# Designing an antibody against a RelE/ParE family toxin

The target is a type II toxin-antitoxin system RelE/ParE family toxin from the Bacteroidota/Chlorobiota group.

Target sequence: MTFSILLDRRAIDDIQEAIDYYEENEPGLGSKFEDDLNNRLVTLSENPFFQIRYDNVRCLPLKIYPYMIHYSVNEKQKTIIVRSVLNTFKDPKNWGKL

Starting antibody Fv, with heavy (HC) and light (LC) chains each numbered sequentially: VH: EVQLVESGGGLVQPGGSLRLSCAASGFSISDAAMHWVRQAPGKGLEWVASIKSYLNRTYYADSVKGRFTISADTSKNTAYLQMNSLRAEDTAVYYCARLLGPIKPPDDKESTYWGQGTLVTVSS VL: DIQMTQSPSSLSASVGDRVTITCRASQSISSYLAWYQQKPGKAPKLLIYSASTLESGVPSRFSGSRSGTDFTLTISSLQPEDFATYYCQQNANTRYTFGQGTKVEIK

The predicted pose of the binder on its target:
């Protein structure tokens, strides 16, 4: 069963910030970041039940770039809500360890 | 409510240029993905280009990449398709559309919307 | 690009017939497939999204299904107003590929 994906406004802002960051480093890197993100979001749409990490939020890392998708699942509506997309080293959950 | 109105089609010589406009109402294009889809006479639908204004991203079919440019003016709620180096095979009705994708911004409008189409004819 | 191979290219059927149209994706697209109906001189109309979800206002005689990369549109009892061309479209990535279309003609 496939879940639909909805981006919160915060997640949209996070994604644009990441794309802009990588484009400033090298033209074309923003597109590669977007590809990595989209591939992982497709994975979530088919199986979103990764471990809950805090509250009702689950996390999934990107494969290439050091970012983490933070999301929740509405099972009744078959919807994944992407709450934020954060650099792994700036994620408050990881701040004290890294 | 939601309306998409294309304009700017016409007859143009090979190698020429033309700019299409898509005026949107009933929603803000700054919160949506906008698309151009074309249909050559008697042929099927072909996706041409997309713009996600909320991410500053544009996407192009290989057949038009480098020749066509999609853009948006959010203050006029209008998307554009600048078509350069036109070829006979670009002859088609061009539709402006808002299409469903698997990943949505927070805009809760979950249906498709299509304009009426505008004819572009590229002929000697 | 993801290619969508749609079959048949055309068919003729009588009112009341069950009609089946198929689409095959060249790679996995999950369930990110839509079916459109287009009548001459009109823009396409969405029938089904997410492979099997019926768009609001679309008659229940239309249904969609998925088996791997094979997708099927079924019209359970063809009506005179179903004379049209039908397209599948993948929306699993940013390059929105369409099938080549199936023209349905009423006998």
């Amino acid at each position: 069963m496939t879940f639909s994906i909805l981006l919160d406004r915060r997640a949209i802002d996070d994604i644009q910030e990441a794309i802009d960051y990588y484009e400033e480093n090298e033209p074309g890197l923003g597109s590669k970041f977007e590809d990595d993100l989209n591939n992982r979001l497709v994975t979530l749409s088919e199986n979103p039940f990764f471990q809950i990490r805090y509250d009702n939020v689950r996390c999934l890392p990107l494969k290439i770039y050091p970012y983490m998708i933070h999301y929740s699942v509405n099972e009744k509506q078959k919807t994944i809500i992407v709450r934020s997309v954060l650099n792994t080293f700036k994620d408050p959950k990881n701040w004290g360890k890294l | 409510e939601v309306q998409l109105v294309e304009s700017g089609g016409g007859l143009v010589q090979p190698g020429g240029s033309l700019r299409l406009s898509c005026a949107a109402s009933g929603f803000s294009i700054s919160d949506a993905a906008m698309h151009w889809v074309r249909q050559a006479p008697g042929k099927g639908l072909e996706w041409v280009a997309s713009i996600k204004s909320y991410l500053n991203r544009t996407y192009y079919a290989d057949s038009v990449k480098g020749r066509f440019t999609i853009s948006a003016d959010t203050s006029k709620n209008t998307a554009y398709l600048q078509m350069n180096s036109l070829r006979a095979e670009d002859t088609a009705v061009y539709y402006c559309a808002r299409l469903l994708g698997p990943i949505k911004p927070p805009d809760d409008k979950e249906s498709t919307y299509w304009g009426q189409g505008t004819l572009v004819t590229v002929s000697s | 690009d993801i290619q969508m191979t749609q079959s048949p290219s055309s068919l003729s059927a009588s009112v009341g017939d069950r009609v089946t149209i198929t689409c095959r994706a060249s790679q996995s697209i999950s369930s990110y497939l839509a079916w459109y109906q287009q009548k001459p001189g009109k823009a396409p109309k969405l029938l089904i999204y997410s492979a099997s979800t019926l768009e609001s206002g679309v008659p229940s005689r239309f249904s969609g299904s998925r088996s791997g990369t094979d997708f099927t549109l079924t019209i359970s009892s063809l009506q005179p107003e179903d004379f049209a061309t039908y397209y599948c479209q993948q929306n699993a990535n940013t390059r929105y590929t369409f099938g080549q279309g199936t023209k349905v003609e009423i006998k």

Every structure and binding outcome here is predicted by computation, not measured.

## HC loops and the LC rim

Problem: What is HC N56H likely to do to binding?

Solution: Likely nothing. In CDR-H2, N56 only grazes target Q16, while histidine rests against it and forms a hydrogen bond. The closer contact brings no clear benefit, so the starting design remains the parent, the best so far and the base for the next edit.

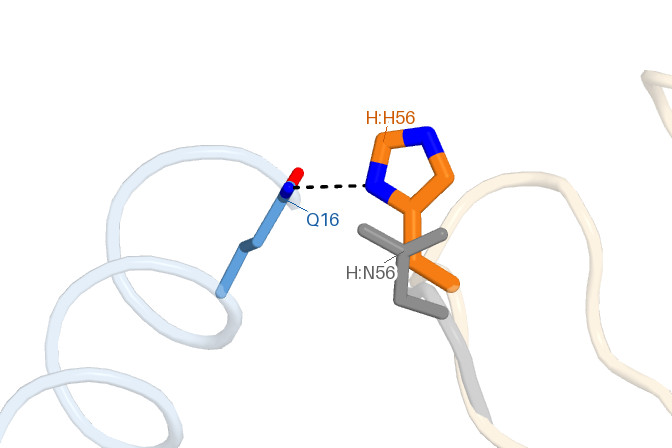
HC N56H beside target Q16, with the old side chain gray, the new one orange and the target blue. Here and below, any dashes link polar atoms that lie close in one sampled model; a bond that most other predictions lack is treated as absent in the text.

Problem: Does HC P102E sacrifice binding strength?

Solution: Yes, predicted strength falls sharply. This CDR-H3 proline makes light contact with target I5, and with glutamate the antibody has no reliable placement. A charge may be unwelcome beside nonpolar target I5, L41 and V42.

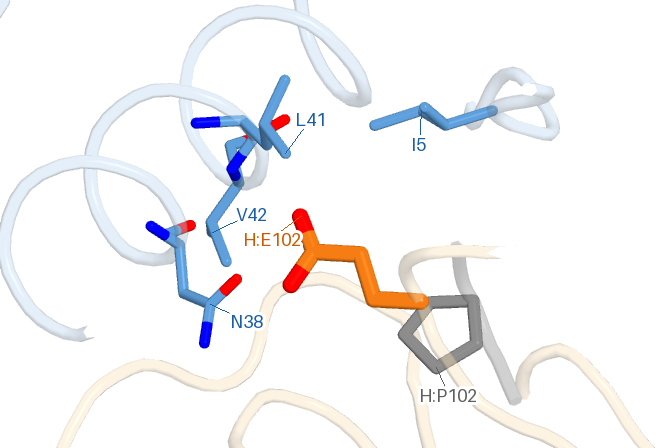
HC P102E with target I5, N38, L41 and V42.

Problem: What would you expect from LC S30K?

Solution: Expect much weaker binding. In CDR-L1, S30 sits against target E46 and hydrogen-bonds to it. Lysine could in principle pair with that glutamate, yet no convincing complex emerges. The spot may need a short side chain more than an opposite charge.

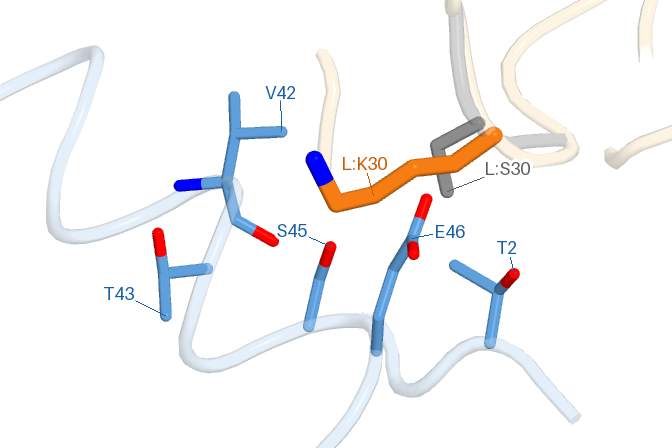
LC S30K laid onto the parent's pose, with target T2, S45 and E46.

## CDR-H2 and the target's helices

Problem: Should I expect HC R57Q to boost binding?

Solution: No, expect a decline. R57 lies against target I19, forms salt bridges with target E23 and E34, and hydrogen-bonds to target S31. Glutamine keeps only the I19 contact, apparently gaining nothing to offset the lost polar interactions.

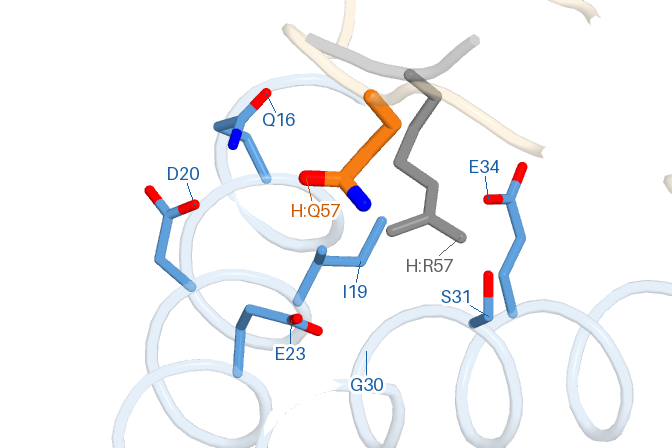
HC R57Q with target I19, E23, S31 and E34.

Problem: Does HC L55R do anything to binding at all?

Solution: Yes, it greatly weakens predicted binding. L55 nestles against target I15 and Q16, whereas the arginine design cannot be placed with confidence. A long, charged side chain probably fits this helical surface poorly.

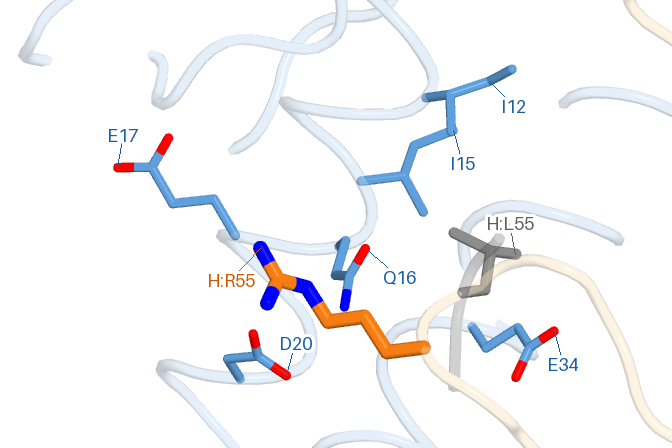
HC L55R laid onto the parent's pose, with target I12, I15 and Q16.

Problem: What is HC Y54K likely to do to binding?

Solution: Likely diminish it severely. Y54 covers target I12, and with lysine the binding mode becomes uncertain. A flexible, charged chain presumably cannot replace the ring's broad nonpolar face.

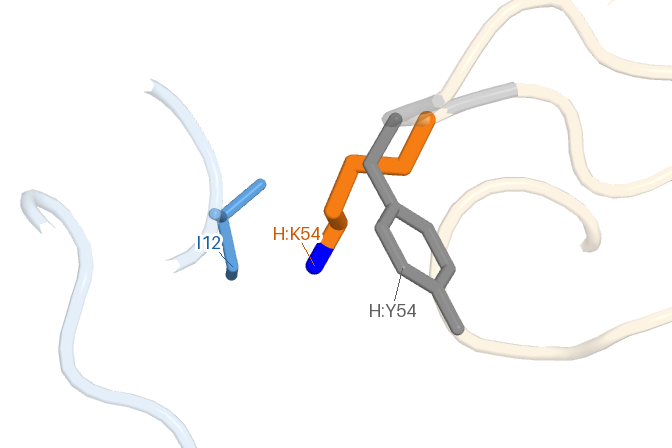
HC Y54K beside target I12.

Problem: Does HC L55V sacrifice binding strength?

Solution: Yes, a large loss is predicted. Valine keeps the position hydrophobic, but leucine's fit against target I15 and Q16 gives way to an unresolved interface. Being shorter and branched nearer the backbone, valine may lack the necessary reach and shape.

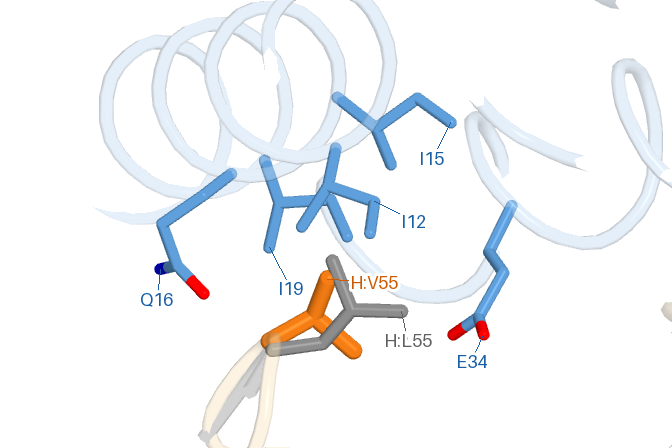
HC L55V with target I12, I15 and Q16.

## Across the HC and LC loops

Problem: What would you expect from HC N56Q + HC P105E + LC Y32R?

Solution: Expect weaker binding. In the parent, HC N56 and P105 only skim target Q16 and L6, respectively, while LC Y32 lies against target T2 and S45 and hydrogen-bonds to the latter. The new design has no dependable pose. The tyrosine has the most contact to lose, but no single edit can be blamed.

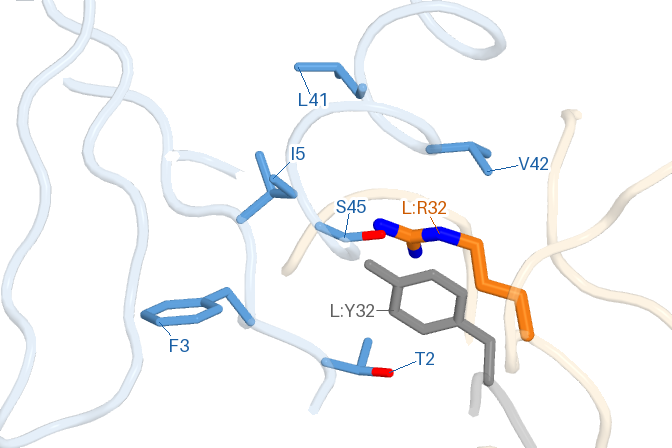
LC Y32R with target T2, V42 and S45.

Problem: Should I expect HC D31S to boost binding?

Solution: No, expect little change. Neither aspartate nor serine holds a lasting target contact from this CDR-H1 position, so the parent keeps D31.

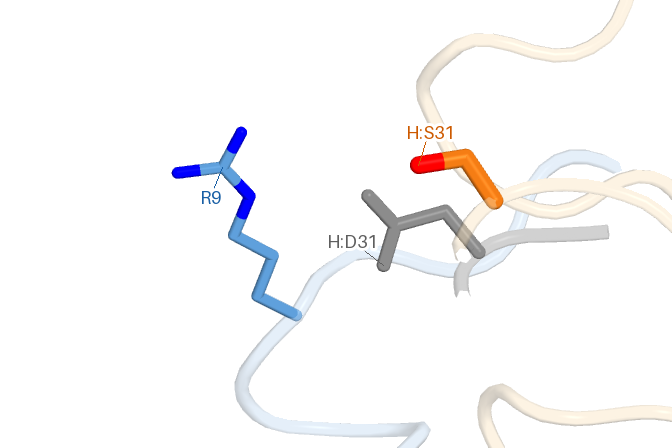
HC D31S with target R9.

Problem: Does HC R57P do anything to binding at all?

Solution: Yes, it weakens predicted binding. Proline cannot reproduce arginine's salt bridges to target E23 and E34, and the antibody's placement becomes unclear. Its rigid backbone may also distort CDR-H2.

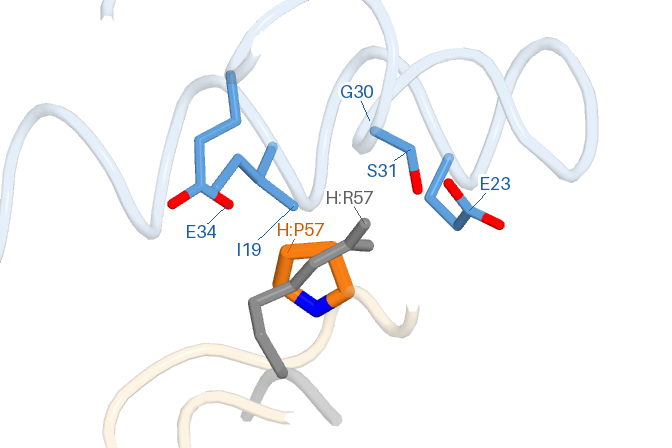
HC R57P with target I19, E23 and E34.

Problem: What is HC L55Q + HC P105R + HC P106I likely to do to binding?

Solution: Likely diminish it greatly. In the parent, L55 meets target I15 and Q16, P105 brushes target L6, and P106 rests on target I12. No trustworthy arrangement replaces these contacts. The earlier L55 designs make L55Q a suspect, though removing both prolines could also reshape CDR-H3.

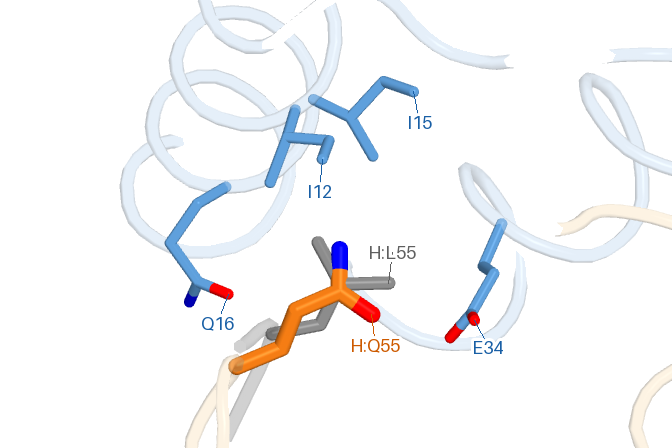
HC L55Q with target I12, I15 and Q16.

Problem: Does HC R57G sacrifice binding strength?

Solution: No, predicted strength is about preserved. Glycine gives up arginine's contacts with target I19, E23, S31 and E34, but HC Y59 now leans on target S31 and LC T94 gains a backbone hydrogen bond to target D35. Glycine may permit a compensating shift that glutamine and proline do not. The parent keeps R57.

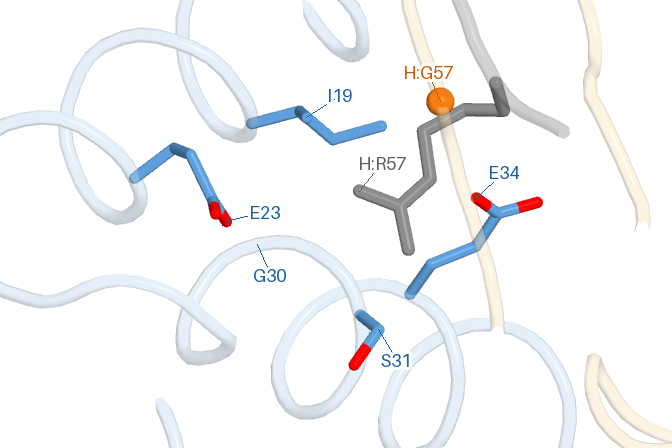
HC R57G with target I19, E23, S31 and E34.

Problem: What would you expect from LC T94N?

Solution: Expect stronger binding, probably. This CDR-L3 position trades a glancing contact with target N38 for an equally faint one with target E34. An amide can donate a hydrogen bond to glutamate, but the contacts at this stage do not explain the gain. This design becomes the parent.

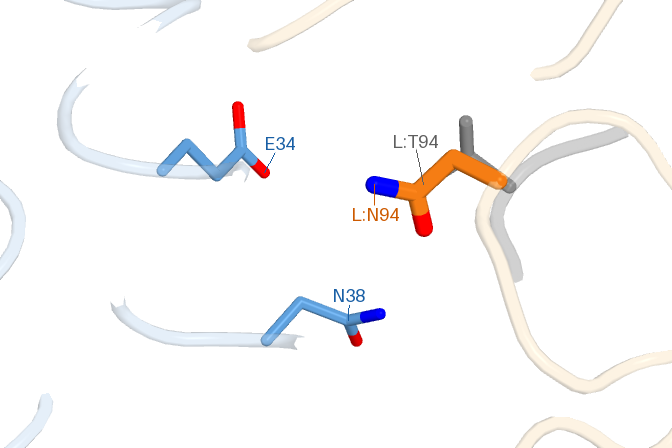
LC T94N with target E34 and N38.

## The target's strand and neighboring helices

Problem: Should I expect HC Y54R to boost binding?

Solution: No, expect a steep decline. Without the tyrosine ring against target I12, the complex is again poorly defined. Arginine fares like lysine, suggesting that this spot prefers nonpolar surface to positive charge.

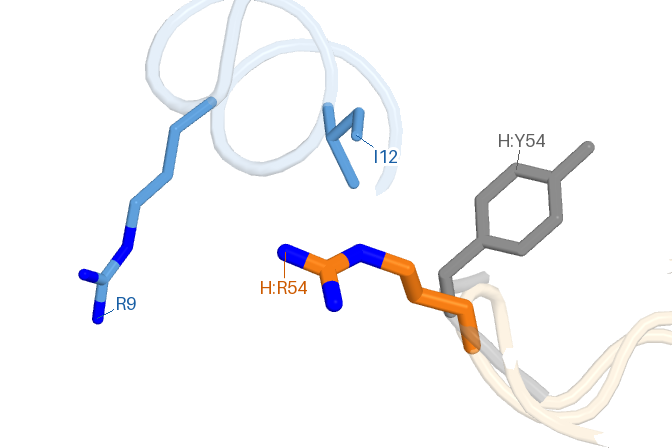
HC Y54R with target R9 and I12.

Problem: Does HC I103K do anything to binding at all?

Solution: Yes, it drastically weakens predicted binding. From CDR-H3, I103 fits against a hydrophobic cluster of target I5, L7 and L41. The lysine design finds no credible pose, plausibly because burying a charge there is costly.

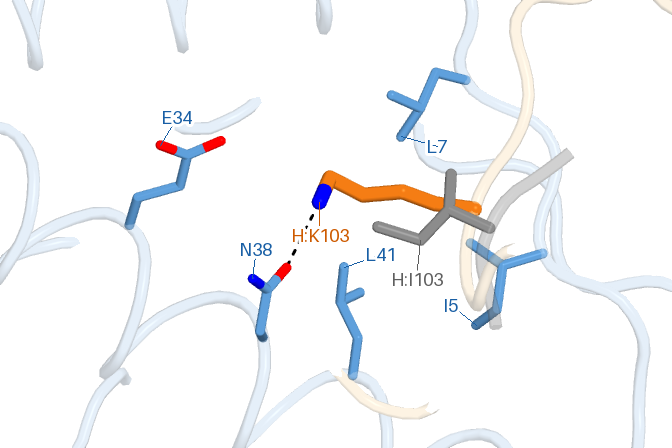
HC I103K with target I5, L7 and L41.

Problem: What is HC P106L likely to do to binding?

Solution: Likely enhance it. Where proline rests on target I12, leucine lies against target L6 and forms a main-chain hydrogen bond with target L7. HC K104 also gains a main-chain bond to L7, and HC P105 takes over the I12 contact.

Unlike proline, leucine has a backbone NH and can extend more freely, which may help CDR-H3 pair with the target's strand. The edit joins LC T94N in the parent.

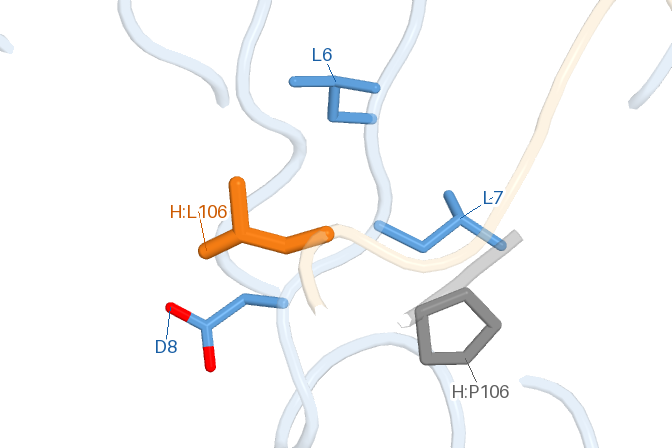
HC P106L with target L6, L7 and D8, the old binder laid onto the new pose.

Problem: Does HC D31Y + HC P102L + HC D107E sacrifice binding strength?

Solution: No, predicted strength improves, and all three edits are kept. HC P102 only skims target I5 and N38, whereas L102 settles against target N38 and V42. HC Y31 loses the faint contact that D31 has with target R9 in this parent, and HC E107 grazes R9 just as D107 does.

Elsewhere, LC Y32 regains its packing against target S45, HC I103 loses its contact with target L41, and LC A92 loses a backbone hydrogen bond to target N38. Leucine's added packing is a plausible cause of the gain, consistent with glutamate faring badly there, but no design isolates it.

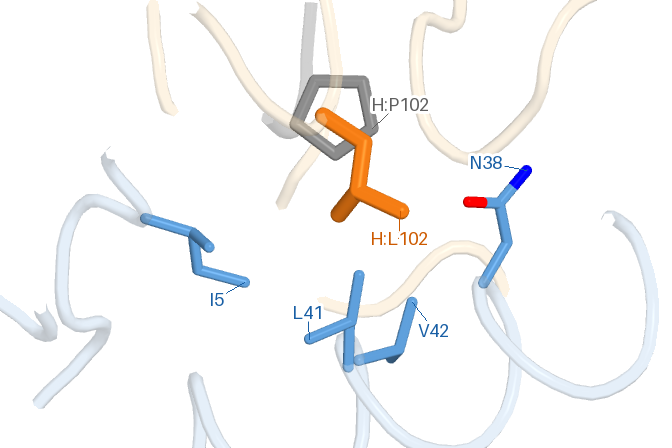
HC P102L with target I5, N38, L41 and V42.

## The whole interface

The best design carries HC D31Y + HC P102L + HC P106L + HC D107E + LC T94N. It is predicted to bind far better than the start, and its interface is modelled with confidence.

Final sequence: VH: EVQLVESGGGLVQPGGSLRLSCAASGFSISYAAMHWVRQAPGKGLEWVASIKSYLNRTYYADSVKGRFTISADTSKNTAYLQMNSLRAEDTAVYYCARLLGLIKPLEDKESTYWGQGTLVTVSS VL: DIQMTQSPSSLSASVGDRVTITCRASQSISSYLAWYQQKPGKAPKLLIYSASTLESGVPSRFSGSRSGTDFTLTISSLQPEDFATYYCQQNANNRYTFGQGTKVEIK

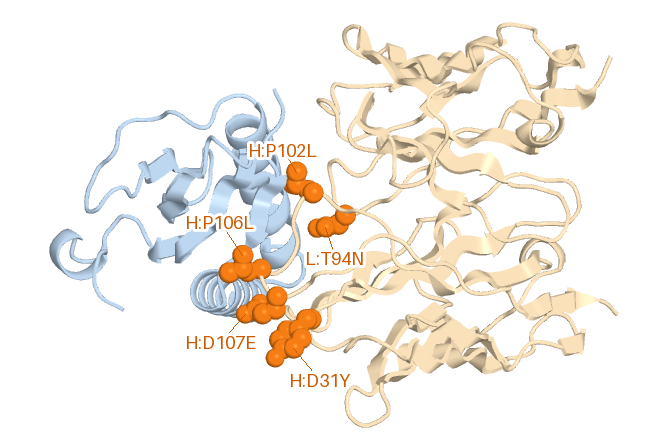
The final complex, with the target pale blue, the binder pale orange and side chains that differ from the start as orange spheres.

What does this target want from a binder? The predictions favor a CDR-H3 that runs along its strand, with the backbones of HC K104 and L106 hydrogen-bonded to the stretch from target I5 to L7. Nonpolar side chains accompany that pairing: HC I103 on target I5 and L7, HC L106 on target L6 and L7, HC P105 on target I12, and HC L102 on target N38 and V42.

Against the helix bearing target I12, I15 and Q16, they favor an aromatic ring at HC 54 and leucine at HC 55. Polar groups suit the surrounding surface. In the final model, target E34 has a salt bridge with HC R57 and hydrogen bonds with HC Y59 and LC N94, while LC Y32 and the small LC S30 hydrogen-bond to target S45 and E46, respectively.

The predictions argue against positive charge at HC 54, 55 and 103 or LC 30, glutamate at HC 102, and shortening HC L55 to valine. HC 57 accepts arginine or glycine but fares worse with glutamine or proline. HC 31 and 56 appear more forgiving, each tolerating a substitution with little predicted effect.